A phenylalanine juts from a helix near the start of the target, presenting a flat, greasy ring with a tyrosine one turn away. The target is the UPF0102 protein TPASS_0913 of Treponema pallidum subsp. pallidum, the bacterium that causes syphilis.

Target sequence: MPKHNKLLGAFGEAYAARWLATRGYIIITRNWRRATGEIDIIAQQDDTIVFVEVKTLRCTSYADLAIIVGKRKQKRICETAKHFLASAREYNHMCARFDVIVLRSDPFRRQDVDIVHLPHAFEDLV

The starting design is a 66-residue minibinder: PPREFTDLDEAVAAGRRVFERRRGEPAASLVLLDVARDERGRIEGIAFVDSRTERLIVFDAEDLSQ

Modelled complex:
């Protein structure tokens, strides 16, 4: 299913955004970009701003999820999130959270995609 | 496989037929999520969400041509 995996990367963000919305998240924006990086989805759950990284993986177990977003990428996401909060005054007083959503294709179920939401996947430790 | 889709409605119909043929289930539960097009506007792939299972269903151009 190589072609499905490429398309999964293209469709994955839209799917993840819909998945969050059906679970009560408010989708604020997608593909928010600055020189420091890009945030795939910015959402709100209650009084928390949630910065979401969407990853598409092939044939991986949950054990591989711990290395999916490396420390350098985490730092770039956190720095970019600070720019968002500084530019969007209405949200800068809220708590912030960093989530990862993993989309996995099953090679034996070619059209089906599994979704895993990892809330609080990492924190801004700077 | 010479079939090319540029019209969204035709691609949606093709995707529904492929789903029914491969799964043996009615495609009524499929909700269109997104479409991917190449630089010439031809549909490279289409994504649905199955409202019954909430799963993502992806068909590439080769799938749609079958």
């Amino acid at each position: 299913m190589p072609k499905h995996n490429k398309l999964l990367g293209a469709f994955g963000e839209a799917y993840a955004a819909r998945w969050l919305a059906t679970r009560g998240y408010i989708i604020i924006t997608r593909n928010w970009r600055r020189a420091t990086g890009e945030i795939d989805i910015i959402a709100q759950q209650d009084d928390t701003i949630v910065f979401v990284e969407v990853k598409t993986l092939r044939c991986t177990s949950y054990a591989d999820l711990a290395i999916i977003v490396g420390k350098r990428k985490q730092k770039r996401i956190c720095e970019t999130a600070k720019h968002f909060l500084a530019s969007a005054r209405e949200y800068n007083h809220m708590c912030a959270r960093f989530d990862v959503i993993v989309l996995r294709s099953d090679p034996f179920r070619r059209q089906d995609v599994d979704i895993v939401h990892l809330p609080h996947a990492f924190e801004d430790l700077v | 496989p010479p079939r090319e889709f540029t019209d969204l409605d035709e691609a949606v119909a093709a995707g529904r037929r492929v789903f029914e043929r491969r799964r043996g289930e009615p495609a009524a539960s499929l909700v269109l999520l997104d479409v991917a097009r190449d630089e010439r506007g031809r549909i490279e792939g289409i994504a649905f969400v199955d409202s019954r299972t909430e799963r993502l269903i992806v068909f590439d151009a080769e799938d749609l041509s079958q």

All the structures and binding outcomes here come from computer prediction, not from measurement.

That ring is the target's Phe11, and the tyrosine is Tyr15. The binder lays three strands against their helix and also reaches a target strand around Asp112. Each candidate is made from, and compared with, the reference, meaning the best design so far.

What happens when the binder's Arg55 goes to Tyr and Glu62 to Asn? The candidate ranks about the same, and the reference stays. Tyr55, on the third strand, rests against the target's Asp112 where arginine formed a salt bridge. Asn62, in the second helix, gives up the bridge to the target's Lys3. Together, these charge pairs seem dispensable in the starting design.

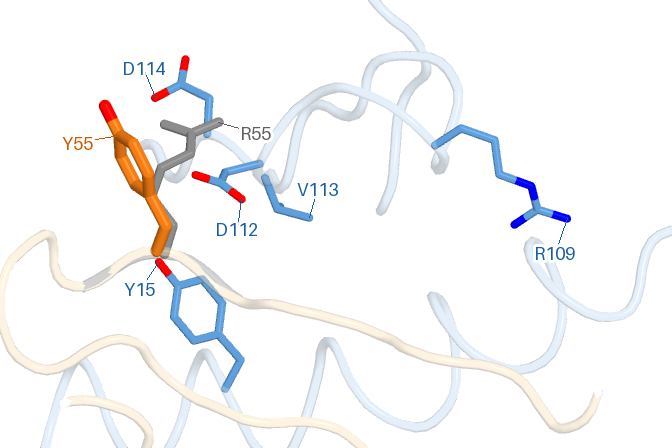
Arg55 to Tyr near the target's Asp112, with the old side chain gray, the new one orange and target residues blue. Here and below, any dashes link polar atoms that lie close in one sampled model; the discussion ignores those that don't recur across predictions.

How does the binder take Leu56 to Val? It ranks far worse. Leucine reaches from the third strand to the target's Tyr15 and Val113, whereas the valine candidate cannot be placed reliably on the target. Valine is just as nonpolar but shorter, so it probably cannot span that space.

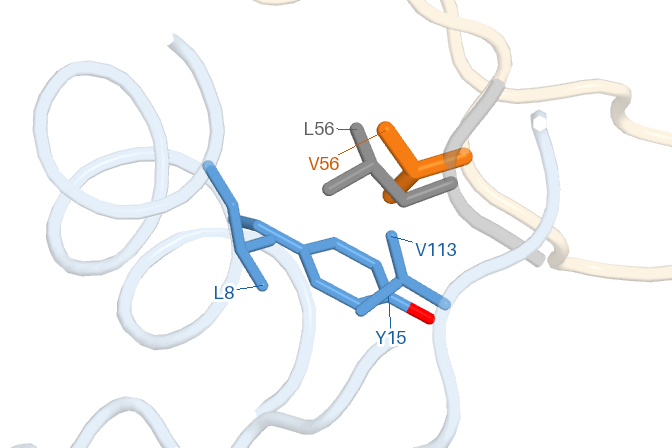
Leu56 to Val, with the target's Leu8, Tyr15 and Val113.

What about Leu33 to Phe, on the binder's first strand? Predicted affinity increases, and this becomes the reference. Both side chains lie against the target's Ala14, Tyr15 and Arg18, but a broad ring plausibly covers the patch more fully. Other contacts shift too: the binder's Leu56 trades the target's Val113 for Phe11, and its Arg55 gains a salt bridge to the target's Asp106.

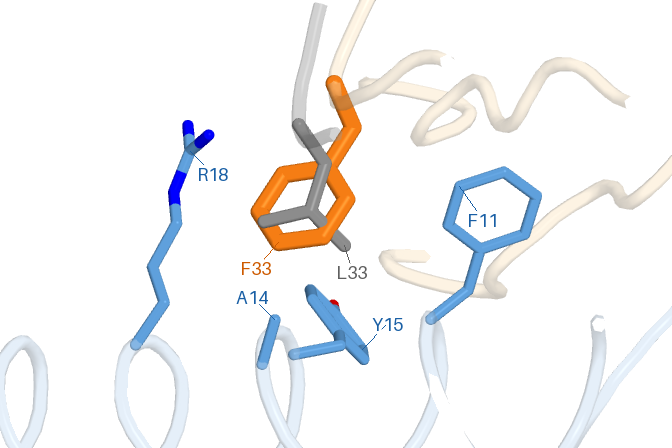
Leu33 to Phe, beside the target's Ala14, Tyr15 and Arg18.

Where do Asp34 to Arg and Ala47 to Glu leave the binder? Far below the reference, with no trustworthy binding arrangement. The original residues, on the first and second strands, both sit against the target's Phe11. Longer, charged side chains could crowd that ring or be stripped of water beside it, though either swap might be responsible.

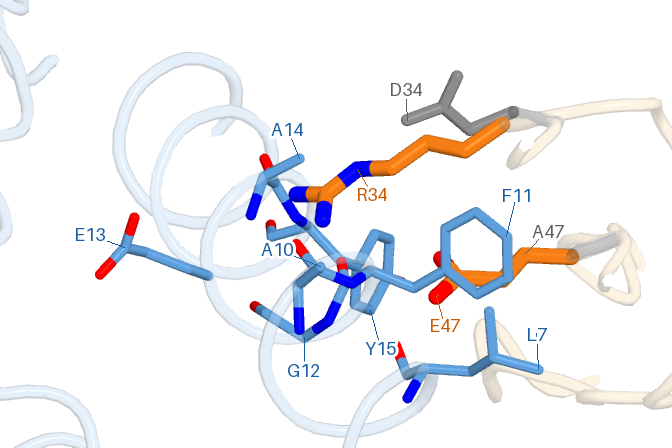
Asp34 to Arg and Ala47 to Glu, laid onto the earlier design's pose near the target's Phe11.

Does Glu25 to Trp, in a binder loop, make a difference? The ranking hardly moves, and the swap is not kept. Glutamate only grazes the target's Arg109, and tryptophan finds no lasting partner. A large ring presumably adds little without a surface to lie on.

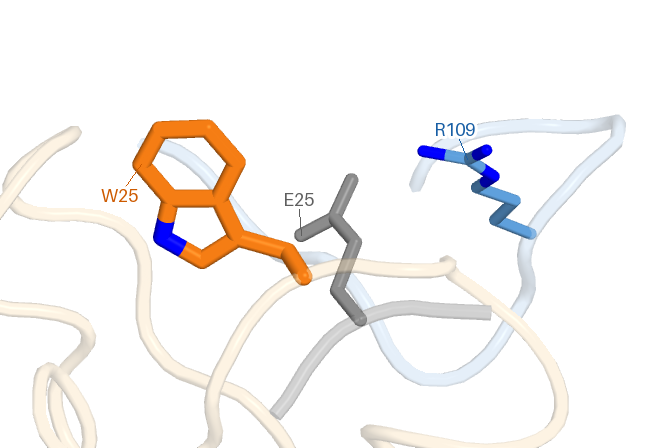
Glu25 to Trp, with the target's Arg109.

What comes of the binder's Arg55 to Gln? Predicted affinity decreases. In this reference, arginine forms salt bridges with the target's Asp106, Asp112 and Asp114. Neutral glutamine still touches Asp112 and hydrogen-bonds to the backbone of Val113, but cannot pair with those charges. That may explain the loss, although tyrosine was tolerated earlier, with a second swap and in a design that engaged this acidic cluster less.

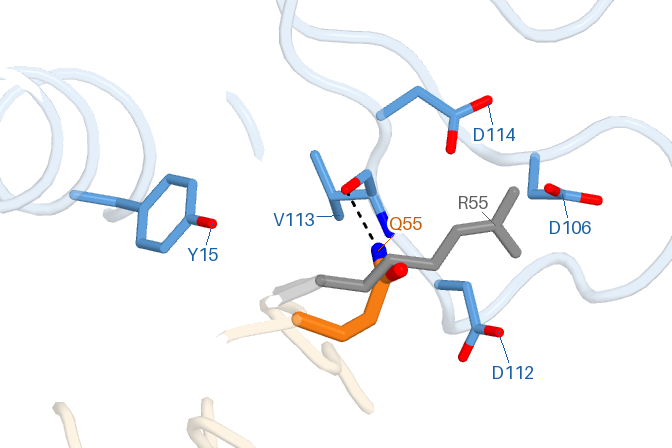
Arg55 to Gln, among the target's Asp106, Asp112, Val113 and Asp114.

How do the binder's Ala47 to Trp and Val58 to Gln fare together? They rank far worse, and the prediction settles on no convincing complex. Both original residues touch the target's Phe11, and Val58 also pairs its backbone with the target's Gln111. Tryptophan may overfill the alanine's space, while glutamine puts a polar group on a greasy surface. The pair does not reveal which matters more.

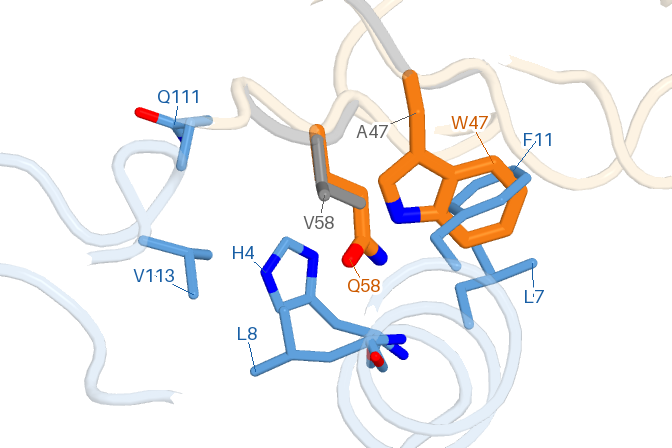
Val58 to Gln and Ala47 to Trp, laid onto the earlier design's pose near the target's Phe11 and Gln111.

What does Phe33 to Trp do for the binder? Predicted affinity decreases sharply. Tryptophan meets the same target residues, Ala14, Tyr15 and Arg18, so the contacts alone do not explain the drop. Taken with leucine, it suggests a preferred size and shape here: one ring fits well, and two fused rings fit awkwardly.

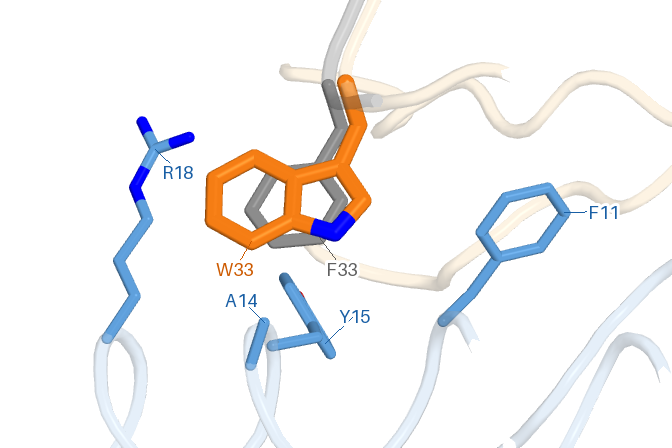
Phe33 to Trp, with the target's Ala14, Tyr15 and Arg18.

What if the binder's Val35 goes to Ile and Glu44 to Arg? This candidate ranks much worse. Before and after, these strand positions only brush the target's Phe11 and Leu7, respectively. Repulsion is one possible cause, since Arg44 brings positive charge toward the target's Lys3 and the binder's Arg22 now lies near the target's Arg110. Neither swap is tested alone.

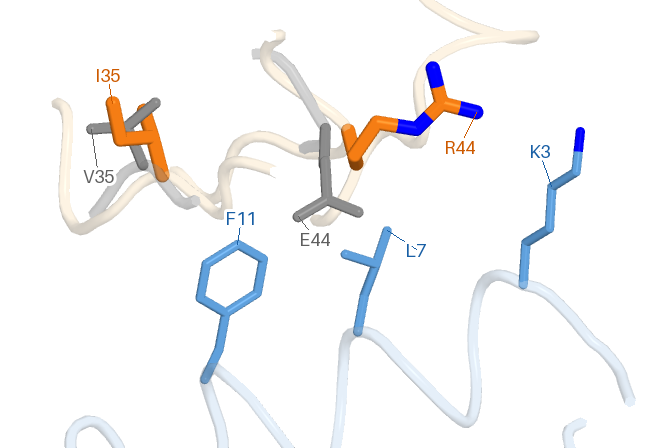
Glu44 to Arg and Val35 to Ile, with the target's Lys3, Leu7 and Phe11.

How does the binder respond to Arg23 to Trp with Ile46 to Val? It ranks better, and both swaps enter the reference. In the first helix, Arg23 bridged to the target's Asp112 but sat close to the like-charged Arg109. Tryptophan lies against both and hydrogen-bonds to Asp112, plausibly keeping a polar link without the repulsion. Position 46, on the second strand, skims the target's Phe11 either way, but its share of the gain cannot be separated out.

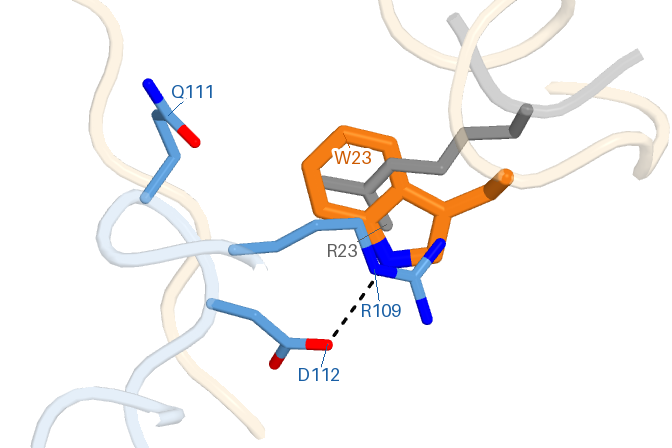
Arg23 to Trp, with the target's Arg109, Gln111 and Asp112.

What follows from the binder's Val35 to His and Ser51 to Glu? Predicted affinity decreases steeply. Histidine stays at the fringe of the target's Phe11, as valine did, and loop position 51 holds no target residue in either form. The binder's Trp23 loses its hydrogen bond to the target's Asp112, hinting at an indirect effect.

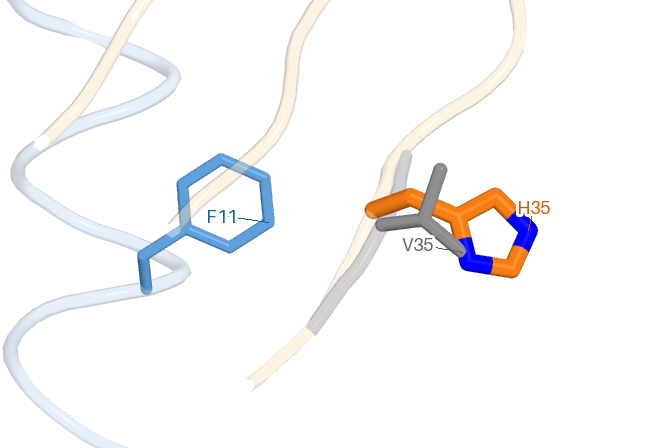
Val35 to His, near the target's Phe11.

And Val35 to His with Val12 to Ala, in the binder's first helix? The pair ranks far worse. Position 12 has no regular contact with the target and His35 remains marginal, yet the binder's Trp23 comes away from the target's Asp112. Trimming the valine might loosen the binder's own fold, though that is a guess.

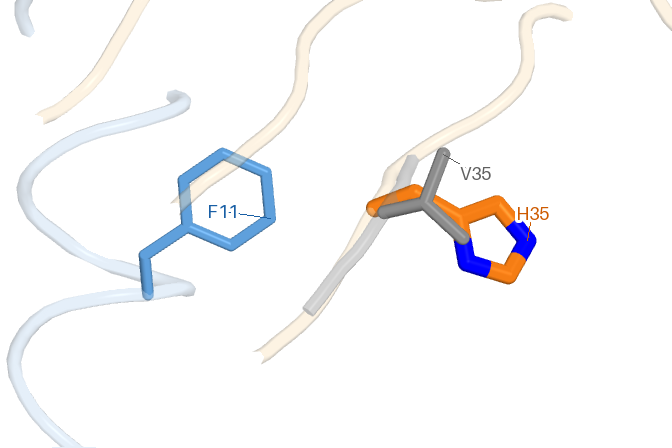
Val35 to His, with the target's Phe11.

What is the effect of Glu4 to Thr, in a loop near the binder's start? A large decrease in predicted affinity. Neither side chain engages the target, but the binder's Trp23 parts from the target's Asp112, and its Val58 from the target's His4. How so remote a swap does this is unclear.

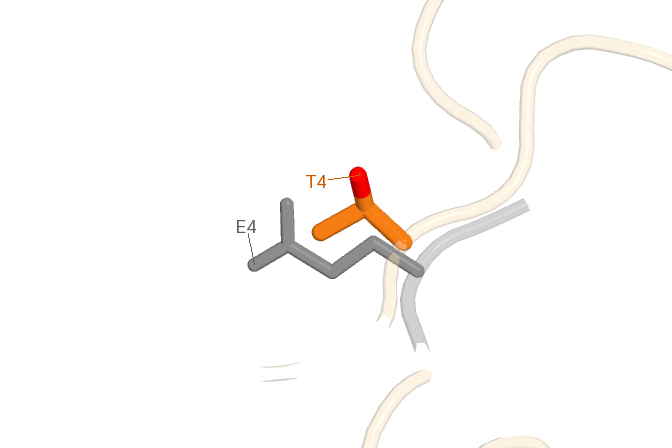
Glu4 to Thr, with no target residue close enough to draw.

How does Arg22 to Glu, in the binder's first helix, compare with the reference? It ranks far worse. The backbone hydrogen bond to the target's Arg109 survives, and no other contact accounts for the result. Reversing the charge could disturb the helix or its attraction to the target's nearby aspartates.

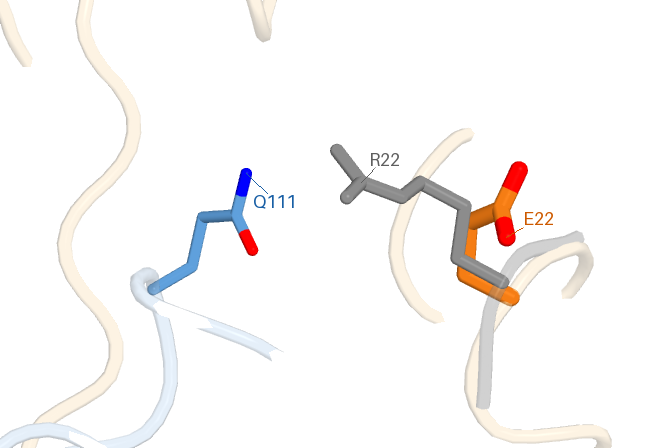
Arg22 to Glu, with the target's Gln111.

What does the binder make of Val35 to His with Asp50 to Asn? Predicted affinity is essentially unchanged, and the reference stands. His35 still only skirts the target's Phe11, and position 50, on the second strand, stays clear of the target. Histidine can therefore be tolerated, which points toward its partners in the earlier pairs, unless Asn50 compensates here.

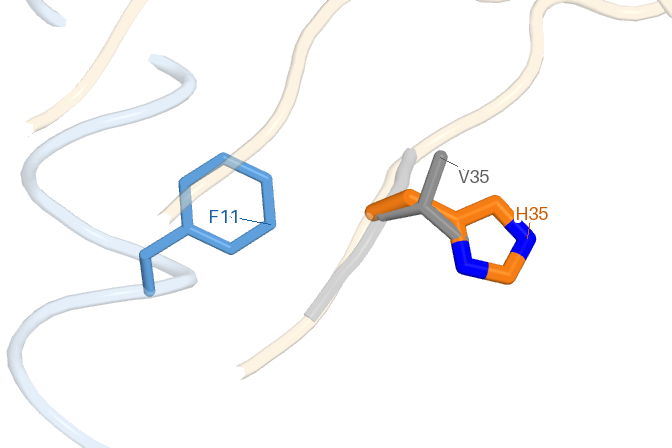
Val35 to His, alongside the target's Phe11.

How do the binder's Glu4 to Thr and Val35 to His behave in combination? The candidate ranks worse, though by less than with Thr4 alone. Neither swap adds a firm contact of its own. The binder's Trp23 again loses its hydrogen bond to the target's Asp112, but stays against that residue, which may soften the loss.

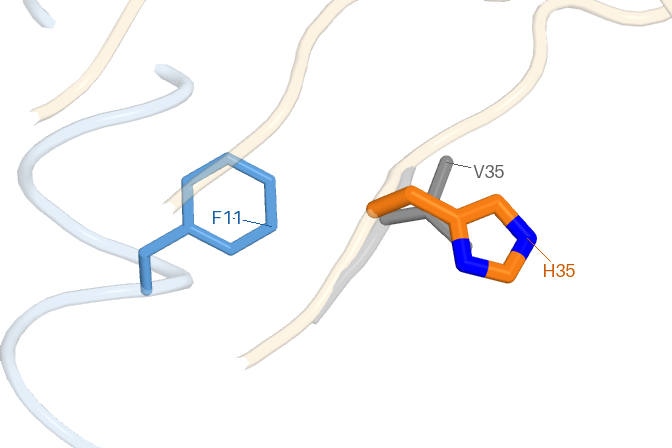
Val35 to His, shown with the target's Phe11.

What does the binder's Ser51 to Glu do by itself? Predicted affinity decreases heavily, so this swap could account for the earlier drop with His35. The loop residue still has no target partner, while the binder's Trp23 leaves the target's Asp112. Serine often supports tight turns, and glutamate may distort this one just ahead of the third strand.

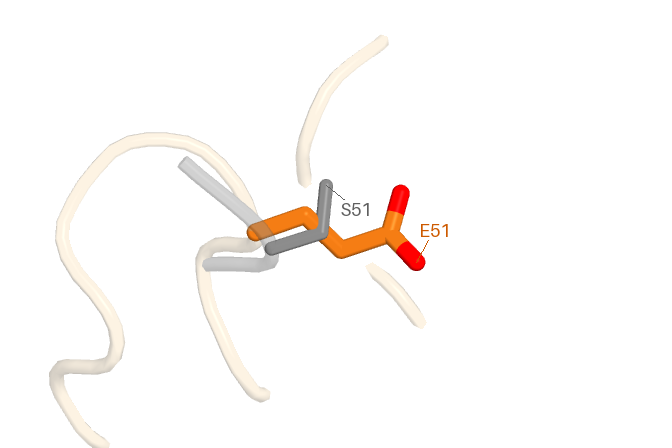
Ser51 to Glu, with no target residue within drawing range.

What happens with Glu4 to Thr and Ser51 to Glu in the same binder? It ranks far worse, as each swap does alone. Neither position engages the target, and this time the Trp23 contacts persist, so their loss cannot be the whole explanation for these loop effects.

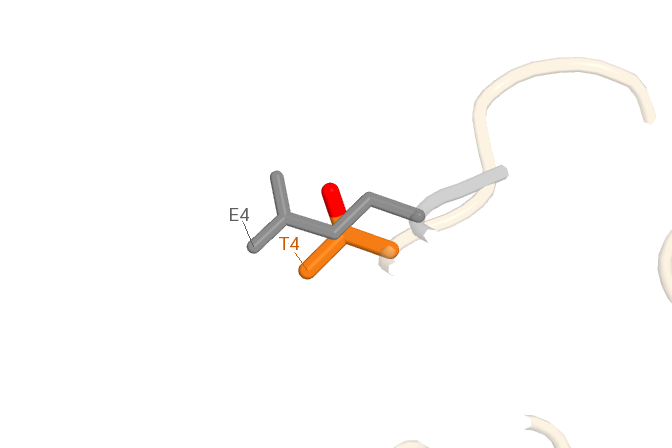
Glu4 to Thr, with no target residue near enough to show.

The best design overall carries Leu33 to Phe, Arg23 to Trp and Ile46 to Val. It ranks far better than the start, with a confidently predicted interface.

Final sequence: PPREFTDLDEAVAAGRRVFERRWGEPAASLVLFDVARDERGRIEGVAFVDSRTERLIVFDAEDLSQ

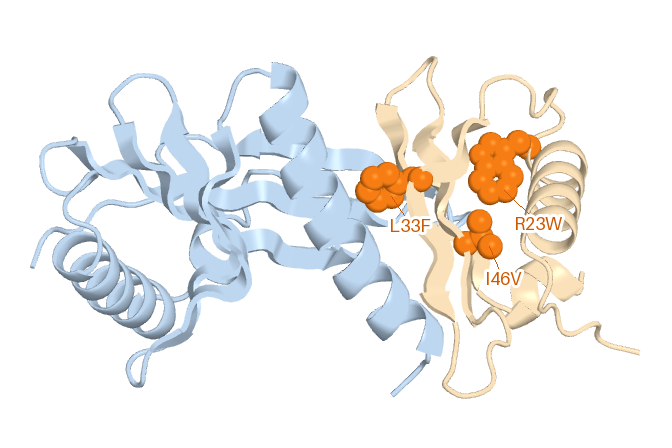
The whole final complex, with the target pale blue, the binder pale orange and side chains that differ from the start as orange spheres.

On the target's helix, the predictions favor a close, mostly nonpolar fit. The binder's Asp34, Ala36, Ala47, Leu56 and Val58 surround the target's Phe11, while Phe33, Val49 and Leu56 cover its Tyr15. Position 33 does best with phenylalanine, ahead of leucine and tryptophan, and position 56 prefers leucine's reach to valine. Paired swaps that put larger charged, polar or aromatic side chains against Phe11 fare poorly.

Along the target's strand, the predictions favor backbone pairing from the binder's Leu56 and Val58 to the target's Val113 and Gln111, with arginine rather than glutamine at binder position 55 facing Asp112 and Asp114. The favored design also has Trp23, introduced together with Val46, meeting the target's Arg109 and Asp112. Beyond these side-chain contacts, the predictions favor keeping the binder's Glu4, Arg22 and Ser51, since the swap tried at each is costly despite changing no direct contact at that position.